Side-chain preferences of an antibody Fv against an Ig-like protein from Epibacterium ulvae

The target is an Ig-like domain-containing protein from Epibacterium ulvae, and the sequence used here may be a single domain of it. The site spans several β-strands, together with a short helical segment and nearby loops. What this document reports, structures and effects on binding alike, is predicted by computation and has not been measured.

Target sequence: MKKLFLATVLVISSVAAAQSETYRCKFHDPGRYNTIPKEVLVKVAPNNAGAEVVDPILLSERQAPKAARFVDNNSKLLRVRWRVDGATFRGGAKSDMDFSMVYRKARNRASITLTIANFDNTDSGTGHCVLE

Starting Fv: VH: QVQLTESGPGLVAPSQSLSITCTVSGFSLTDYSVHWVRQPPGKGLEWLVVIRYTGGTNYNSALKSRLSISKDNSKSQVFLKMNSLQTDDTAMYYCARKDLTLYWGQGTTLTVSS VL: DIELTQSPATLSVTPGDSVSLSCRASQSVSFELHWYQQKSHESPRLLIKYAKVLESGIPSRFSGSGSGTDFTLSINSVETEDFGMYFCQQQDELPLTFGGGTKLEIK

A model of the two together, with the target as the first chain:
Amino acid sequence: MKKLFLATVLVISSVAAAQSETYRCKFHDPGRYNTIPKEVLVKVAPNNAGAEVVDPILLSERQAPKAARFVDNNSKLLRVRWRVDGATFRGGAKSDMDFSMVYRKARNRASITLTIANFDNTDSGTGHCVLE
Amino acid sequence: QVQLTESGPGLVAPSQSLSITCTVSGFSLTDYSVHWVRQPPGKGLEWLVVIRYTGGTNYNSALKSRLSISKDNSKSQVFLKMNSLQTDDTAMYYCARKDLTLYWGQGTTLTVSS
Amino acid sequence: DIELTQSPATLSVTPGDSVSLSCRASQSVSFELHWYQQKSHESPRLLIKYAKVLESGIPSRFSGSGSGTDFTLSINSVETEDFGMYFCQQQDELPLTFGGGTKLEIK
Repeated sequence: MKKLFLATVLVISSVAAAQSETYRCKFHDPGRYNTIPKEVLVKVAPNNAGAEVVDPILLSERQAPKAARFVDNNSKLLRVRWRVDGATFRGGAKSDMDFSMVYRKARNRASITLTIANFDNTDSGTGHCVLE
Repeated sequence: QVQLTESGPGLVAPSQSLSITCTVSGFSLTDYSVHWVRQPPGKGLEWLVVIRYTGGTNYNSALKSRLSISKDNSKSQVFLKMNSLQTDDTAMYYCARKDLTLYWGQGTTLTVSS
Repeated sequence: DIELTQSPATLSVTPGDSVSLSCRASQSVSFELHWYQQKSHESPRLLIKYAKVLESGIPSRFSGSGSGTDFTLSINSVETEDFGMYFCQQQDELPLTFGGGTKLEIK
């Protein structure tokens, strides 16, 4: 009964966009380590069924478009996470780059964070998106 | 199978109005934006207008005073209207679905001639 | 509006030749540059998306490179079916704009 009641509430709150949506997000701050991409395209399938991402790093690594590892798109926000597998760094070293982006639709404010698998450091930036 | 088919009058006199219909299948107009692009004979492509799945629009500023776009989601149709036609409006007119890139219709020819 | 300048206007080649077509943007379009082929009386056919990504069903002899303002379409070993017009297109901002085209013709 308690689980069914919570599932009913979640079903109501998860009535999200039924259409495919594409967001163009631009970030003007390259981040502390100059790793934040200037632009990211996010295509979200209907009903949060999945997302694809295009960014300059994915293109350079020949991984675009990339399936997102996580997407949550609703009337208030878009959250998406994606990985660049084995990205090439200076000196030929390879490491995974894990990106997480949150777009707050009412304020037109996006934030993006990066974690690199072989480093304790993170990078971040802010920007805005246009719904295509 | 995604398909866009343009239909229009073919031949129109100067100063008259154009009305072209884009009929779509294989996708819903509630899910995708549709663009109009024209190409004069032997010339390049010129973007005209977009209507988004929400109904929002953006117009080519040079043509905005003469263009209007609307749609009927239930009929799977997008309508382009252009007023005050002149001979240099003679072109192939395309509608195109925008996903990440454009998916083009076959186009329809408009000739503006006396 | 973002102007796209294509060069050369015409390329006359023999089948088997390799060619490069140039597209230059008046301001950065990031990676949002696409290449189309257009045959007489046909709608444009997408070849390369996002400057570098080969569209499904397009032969691997086509490739794209560049970012920002300078872009190149390359055809390795031109085949007879490749003759026609080639356009670049940007979608970084509205209005969408197109290059003037490069005609690839048989020598």

Numbering is sequential along each chain. Binder residues carry the prefix VH or VL, and unprefixed residues belong to the target. In the starting model, VL lies against a hydrophobic patch around L41, V54 and L59 and the charged R24 and E39, while VH reaches K43, E132 and the stretch from Q19 to E21. Each mutant is built on, and compared with, the best design so far, termed the incumbent.

The first mutation, VH L100→V, shortens a CDR-H3 leucine that packs against K43. The mutant is thought to be less able to bind the target. It yields no reliable pose, so its contacts are unknown, but valine, shorter and branched near the backbone, may fail to reach the aliphatic stem of the lysine.

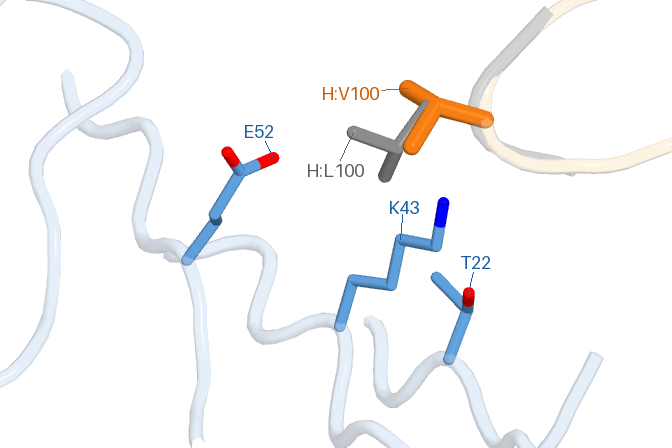
VH L100→V near target T22, K43 and E52, with the old side chain in gray, the new one in orange and target residues in blue. Throughout, dashed lines are the polar contacts of just the one model drawn; only those that persist from model to model count as bonds in the text.

VH R52→W/VL E32→A/VL V53→A alters three loops. VH R52 grazes L131 and E132, and VL V53 grazes L59 and A64. VL E32 forms a salt bridge with R24 and packs on L41 and the like-charged E39. Against the target, this mutant is predicted to perform worse than the incumbent. Its placement is uncertain. Loss of the salt bridge is a plausible cause, although the mutations cannot be separated here.

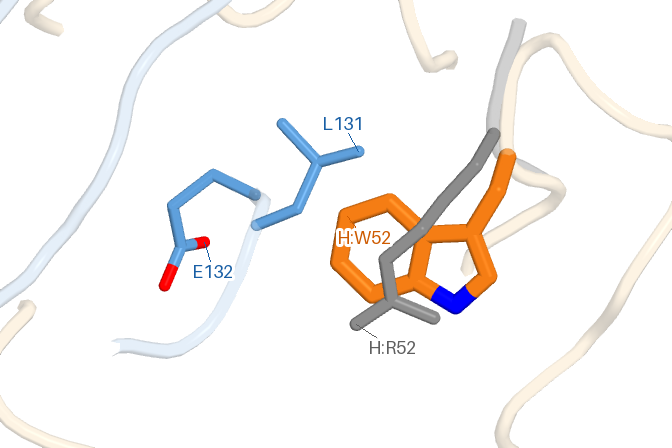
VH R52→W, overlaid on the incumbent's pose, with target L131 and E132.

VL Y50→N replaces a CDR-L2 tyrosine that rests on L41, V54 and L59. The modelled interface is likely poorer than the incumbent's. No dependable arrangement emerges, and a small polar amide presumably cannot cover this hydrophobic patch as an aromatic ring does.

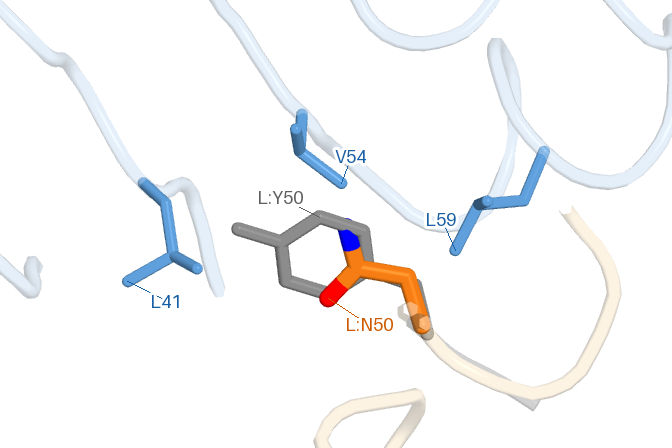
VL Y50→N, overlaid on the incumbent's pose, with target L41, V54 and L59.

VL S30→G removes a CDR-L1 side chain in marginal contact with E39. The mutation is expected to weaken the complex. The mutant cannot be placed with confidence, and so light a contact hardly explains the result. The hydroxyl may be useful beside the carboxylate, or glycine may loosen the loop.

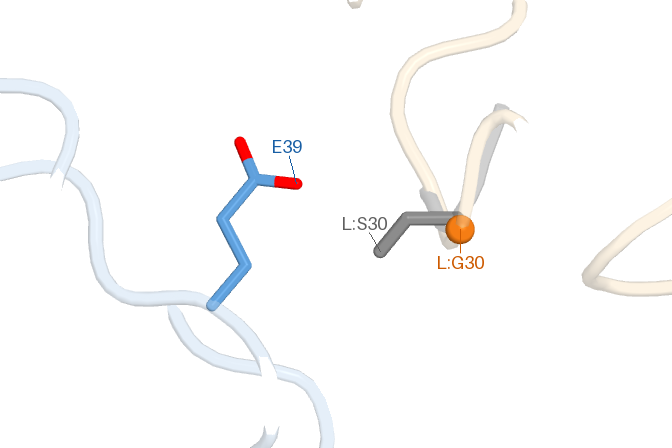
VL S30→G beside target E39.

VL K52→R exchanges one basic residue for another at a CDR-L2 position that only brushes L59. Binding is predicted to be impaired. The pose is unresolved, and the original contact offers no clear reason why so conservative a change should matter.

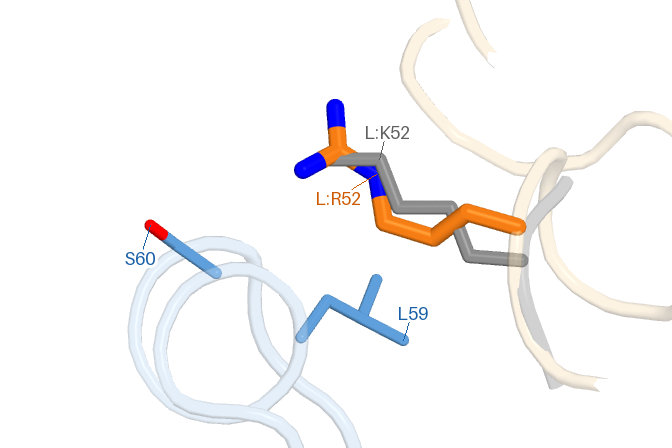
VL K52→R with target L59 and S60.

VH L100→Y puts an aromatic ring in place of the leucine packed against K43. This mutant is thought to bind the target less well than the incumbent. It has no well-defined pose. Since valine also loses ground, the position may call for a particular shape, with tyrosine too large or too rigid for the space.

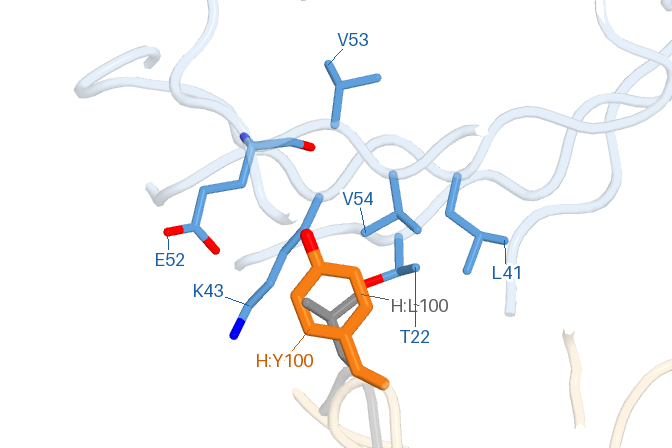
VH L100→Y among target T22, L41, K43, E52, V53 and V54.

VL Q91→N shortens a CDR-L3 residue engaged in a backbone hydrogen bond with R24. Against the target, the mutant is predicted to fall behind the incumbent. Its contacts cannot be established. A backbone bond need not depend on the side chain, so the effect may be indirect, with glutamine helping to hold the loop in position.

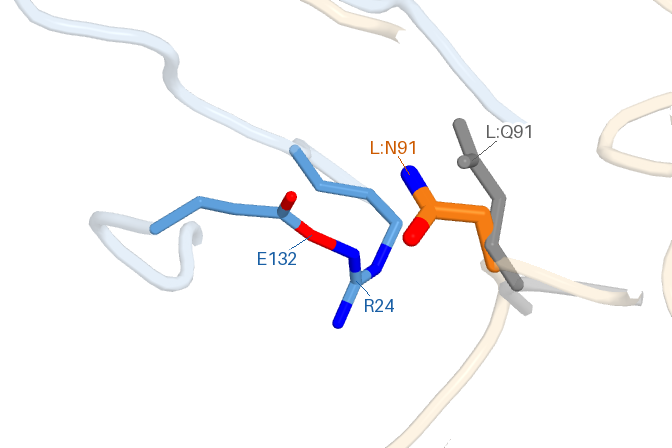
VL Q91→N with target R24 and E132.

VH Y53→K/VH K98→Q/VL Y50→L changes three contacting residues. VH Y53 packs on Q19 and E21 and hydrogen-bonds to the latter, VH K98 pairs with E132 while lying near the like-charged R24, and VL Y50 covers the hydrophobic patch. The predicted interface is likely worse than that of the incumbent. No trustworthy pose results. The mutant gives up both a salt bridge and aromatic packing, but no single mutation can be held responsible.

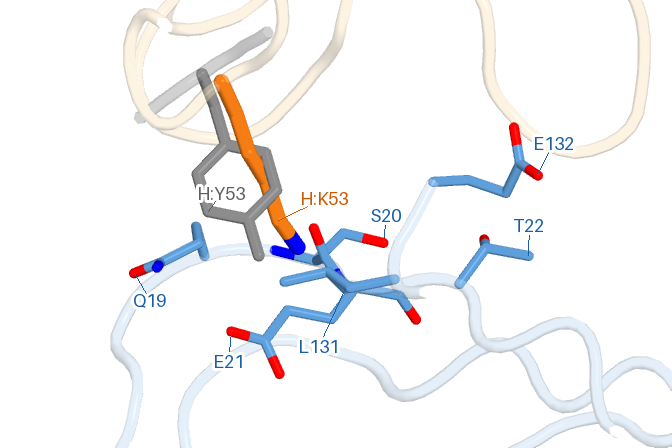
VH Y53→K, overlaid on the incumbent's pose, with target Q19, S20, E21, T22, L131 and E132.

VH L100→F tests a ring without a hydroxyl in place of the leucine against K43. The mutation is expected to make the complex weaker. The binder's position is again uncertain. With valine, tyrosine and phenylalanine all disfavored, hydrophobicity alone seems insufficient, and leucine's length and flexibility probably provide the fit.

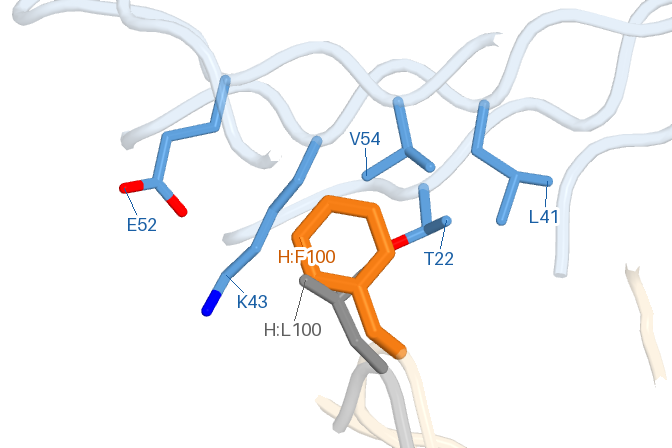
VH L100→F among target T22, L41, K43, E52 and V54.

VL V53→A, now made alone, trims the CDR-L2 valine that grazes L59 and A64. Predicted binding is improved, and the mutant becomes the incumbent. The alanine retains only a light touch on L59. Elsewhere, VL E32 now packs on R24 but also nears the like-charged E132, and VH Y53 loses its hydrogen bond to E21. These mixed changes give no simple explanation, though less bulk at the rim may let the Fv settle differently. The earlier triple mutant containing this alanine therefore probably suffered from one or both of its other mutations.

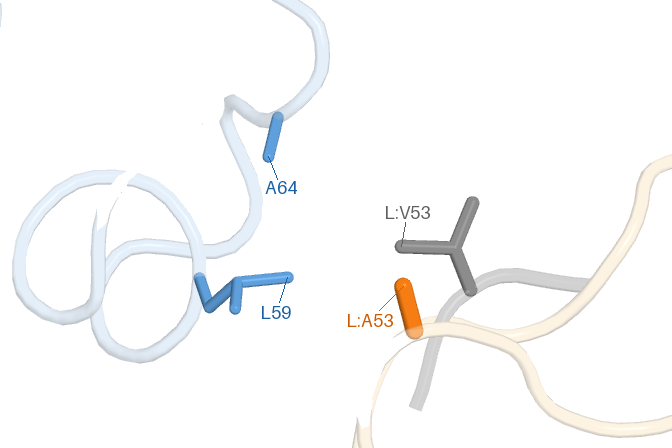
VL V53→A with target L59 and A64.

VL S30→W introduces a large ring at a serine that, in the new incumbent, hydrogen-bonds to E39. The mutant is thought to be far less able to bind the target. No credible pose is obtained. Tryptophan and glycine both lack the hydroxyl, which suggests that a small hydrogen-bond donor suits this spot, and crowding may account for the heavier penalty with tryptophan.

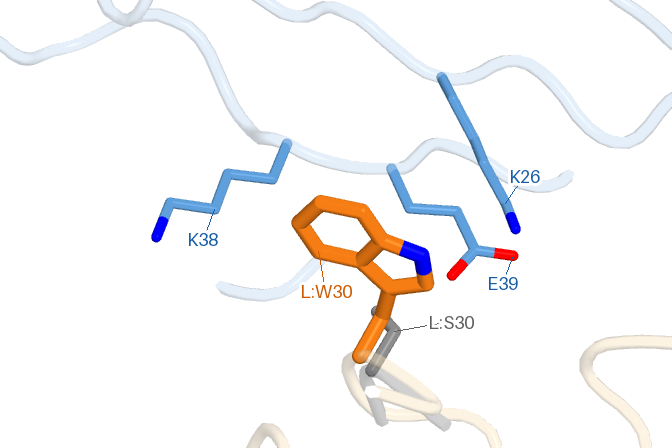
VL S30→W with target K26, K38 and E39.

VH Y53→T shrinks a CDR-H2 tyrosine that by now packs only on Q19. Against the target, the mutant is predicted to perform far better than the incumbent, which it replaces. Threonine keeps the packing on Q19 and adds hydrogen bonding to it, including through the backbone. A short polar side chain probably lets the loop approach this stretch of the target more closely than a long one allows.

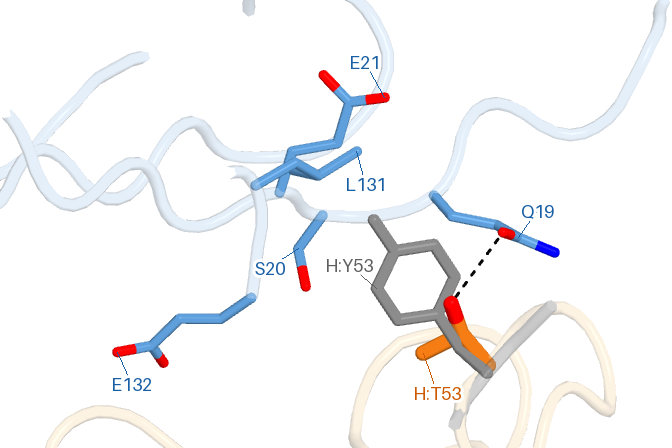
VH Y53→T with target Q19, S20, E21, L131 and E132.

VH D31→L/VH T53→V/VH D99→K acts on all three VH loops. VH D31 makes a backbone hydrogen bond with S20, VH T53 bonds to and packs on Q19, and VH D99 packs on K43 and forms a salt bridge with it. The computed interface is likely far worse than the incumbent's. The complex cannot be modelled reliably. Placing a lysine opposite K43 should turn attraction into repulsion, and valine lacks threonine's hydroxyl, but the share of each mutation is unknown.

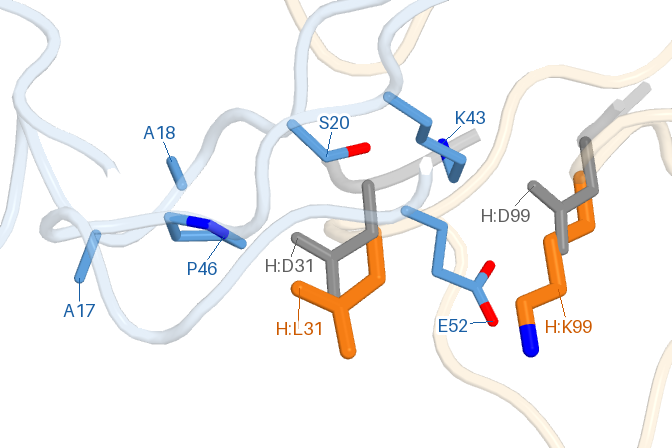
VH D31→L and VH D99→K with target A17, A18, S20, K43, P46 and E52.

VH G56→N adds a side chain at a CDR-H2 position with no persistent target contact. The mutation is expected to leave the complex about as strong as before, and the incumbent stays. The asparagine also makes no lasting contact, consistent with a position outside the interface.

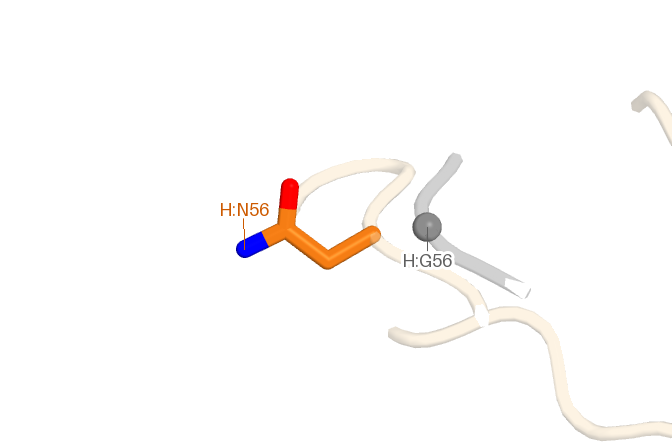
VH G56→N, with no target residue close enough to be drawn.

VH N58→Y/VL E93→S/VL L96→Y alters one residue in CDR-H2 and two in CDR-L3, none in steady contact with the target. Binding is predicted to improve, and all three mutations pass into the incumbent. The new residues likewise stay clear of the target. However, VH D31 gains a backbone-to-backbone hydrogen bond with S20, VH Y32 packs on S20, and VH L100 reaches E52. Meanwhile VL E32 stops packing on E39, and VL D92 loses its salt bridge with K26. The benefit seems indirect, perhaps arising from loop shape or VH–VL pairing, and cannot be assigned to any one mutation.

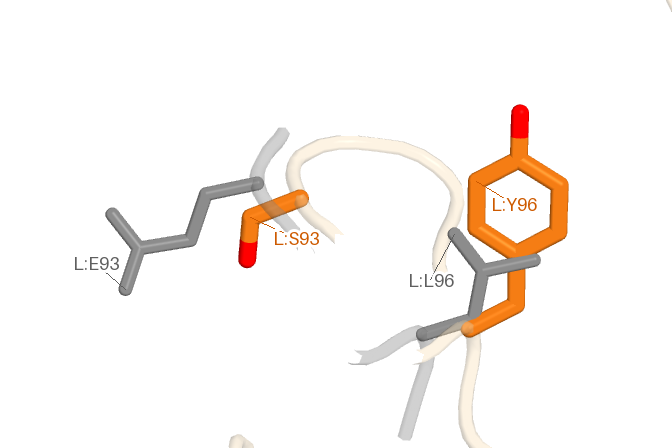
VL L96→Y and VL E93→S, with no target residue close enough to be drawn.

VH G56→N is repeated on this background, where the glycine still lacks a stable contact. The mutant is thought to be about as able to bind as the incumbent, and it is not adopted. The asparagine remains away from the target, and although VL K52 now packs on L59, that contact brings no evident advantage.

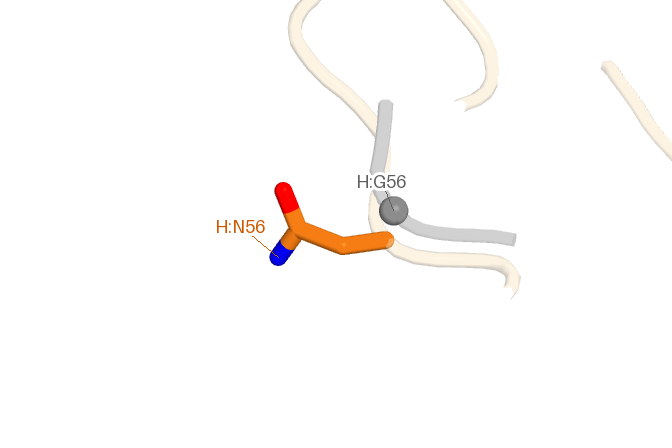
VH G56→N on the updated incumbent, again with no target residue near enough to be drawn.

The best design overall thus carries VH Y53→T/VH N58→Y/VL V53→A/VL E93→S/VL L96→Y. It is predicted to bind far better than the starting Fv, and its interface is modelled with confidence.

Final Fv: VH: QVQLTESGPGLVAPSQSLSITCTVSGFSLTDYSVHWVRQPPGKGLEWLVVIRTTGGTYYNSALKSRLSISKDNSKSQVFLKMNSLQTDDTAMYYCARKDLTLYWGQGTTLTVSS VL: DIELTQSPATLSVTPGDSVSLSCRASQSVSFELHWYQQKSHESPRLLIKYAKALESGIPSRFSGSGSGTDFTLSINSVETEDFGMYFCQQQDSLPYTFGGGTKLEIK

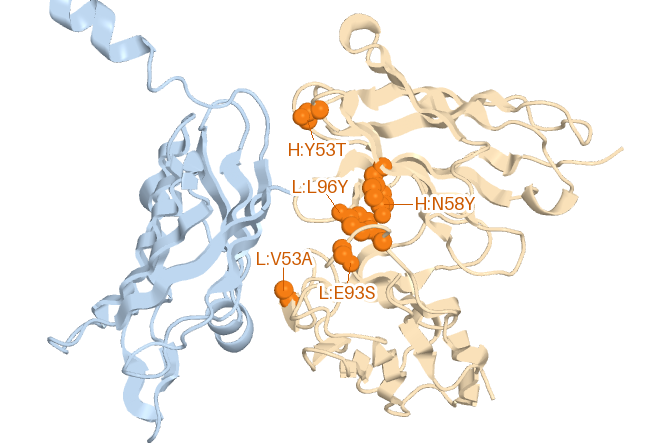
The whole final complex, with the target in pale blue, the binder in pale orange and side chains that differ from the start as orange spheres.

The predictions favor aromatic cover for the target's hydrophobic patch. VL Y50 lies on L41, V54 and L59, and VL F31, never varied, spans the same residues along with E39, D55 and P56. Around this core they favor complementary charges, with VL E32 opposite R24, VH D99 opposite K43 and VH K98 opposite E132, although these pairs were disturbed only in combined mutants. VL Q91 and VL D92 also hold R24 through backbone hydrogen bonds.

Elsewhere, size appears decisive. The preferred residues are leucine at VH 100, against K43, E52 and P65, a hydrogen-bonding serine at VL 30, beside E39, and alanine at VL 53, near L59. Threonine at VH 53 gives the largest predicted gain, though the final model retains only its packing on Q19, while VH D31 and VH Y32 engage the neighboring S20. The predictions argue against aromatic rings at VH 100, a small polar residue at VL 50, either tryptophan or glycine at VL 30, and probably a positive charge facing K43. Even conservative exchanges at VL K52 and VL Q91 are disfavored, whereas changes outside the contact surface can be neutral or helpful.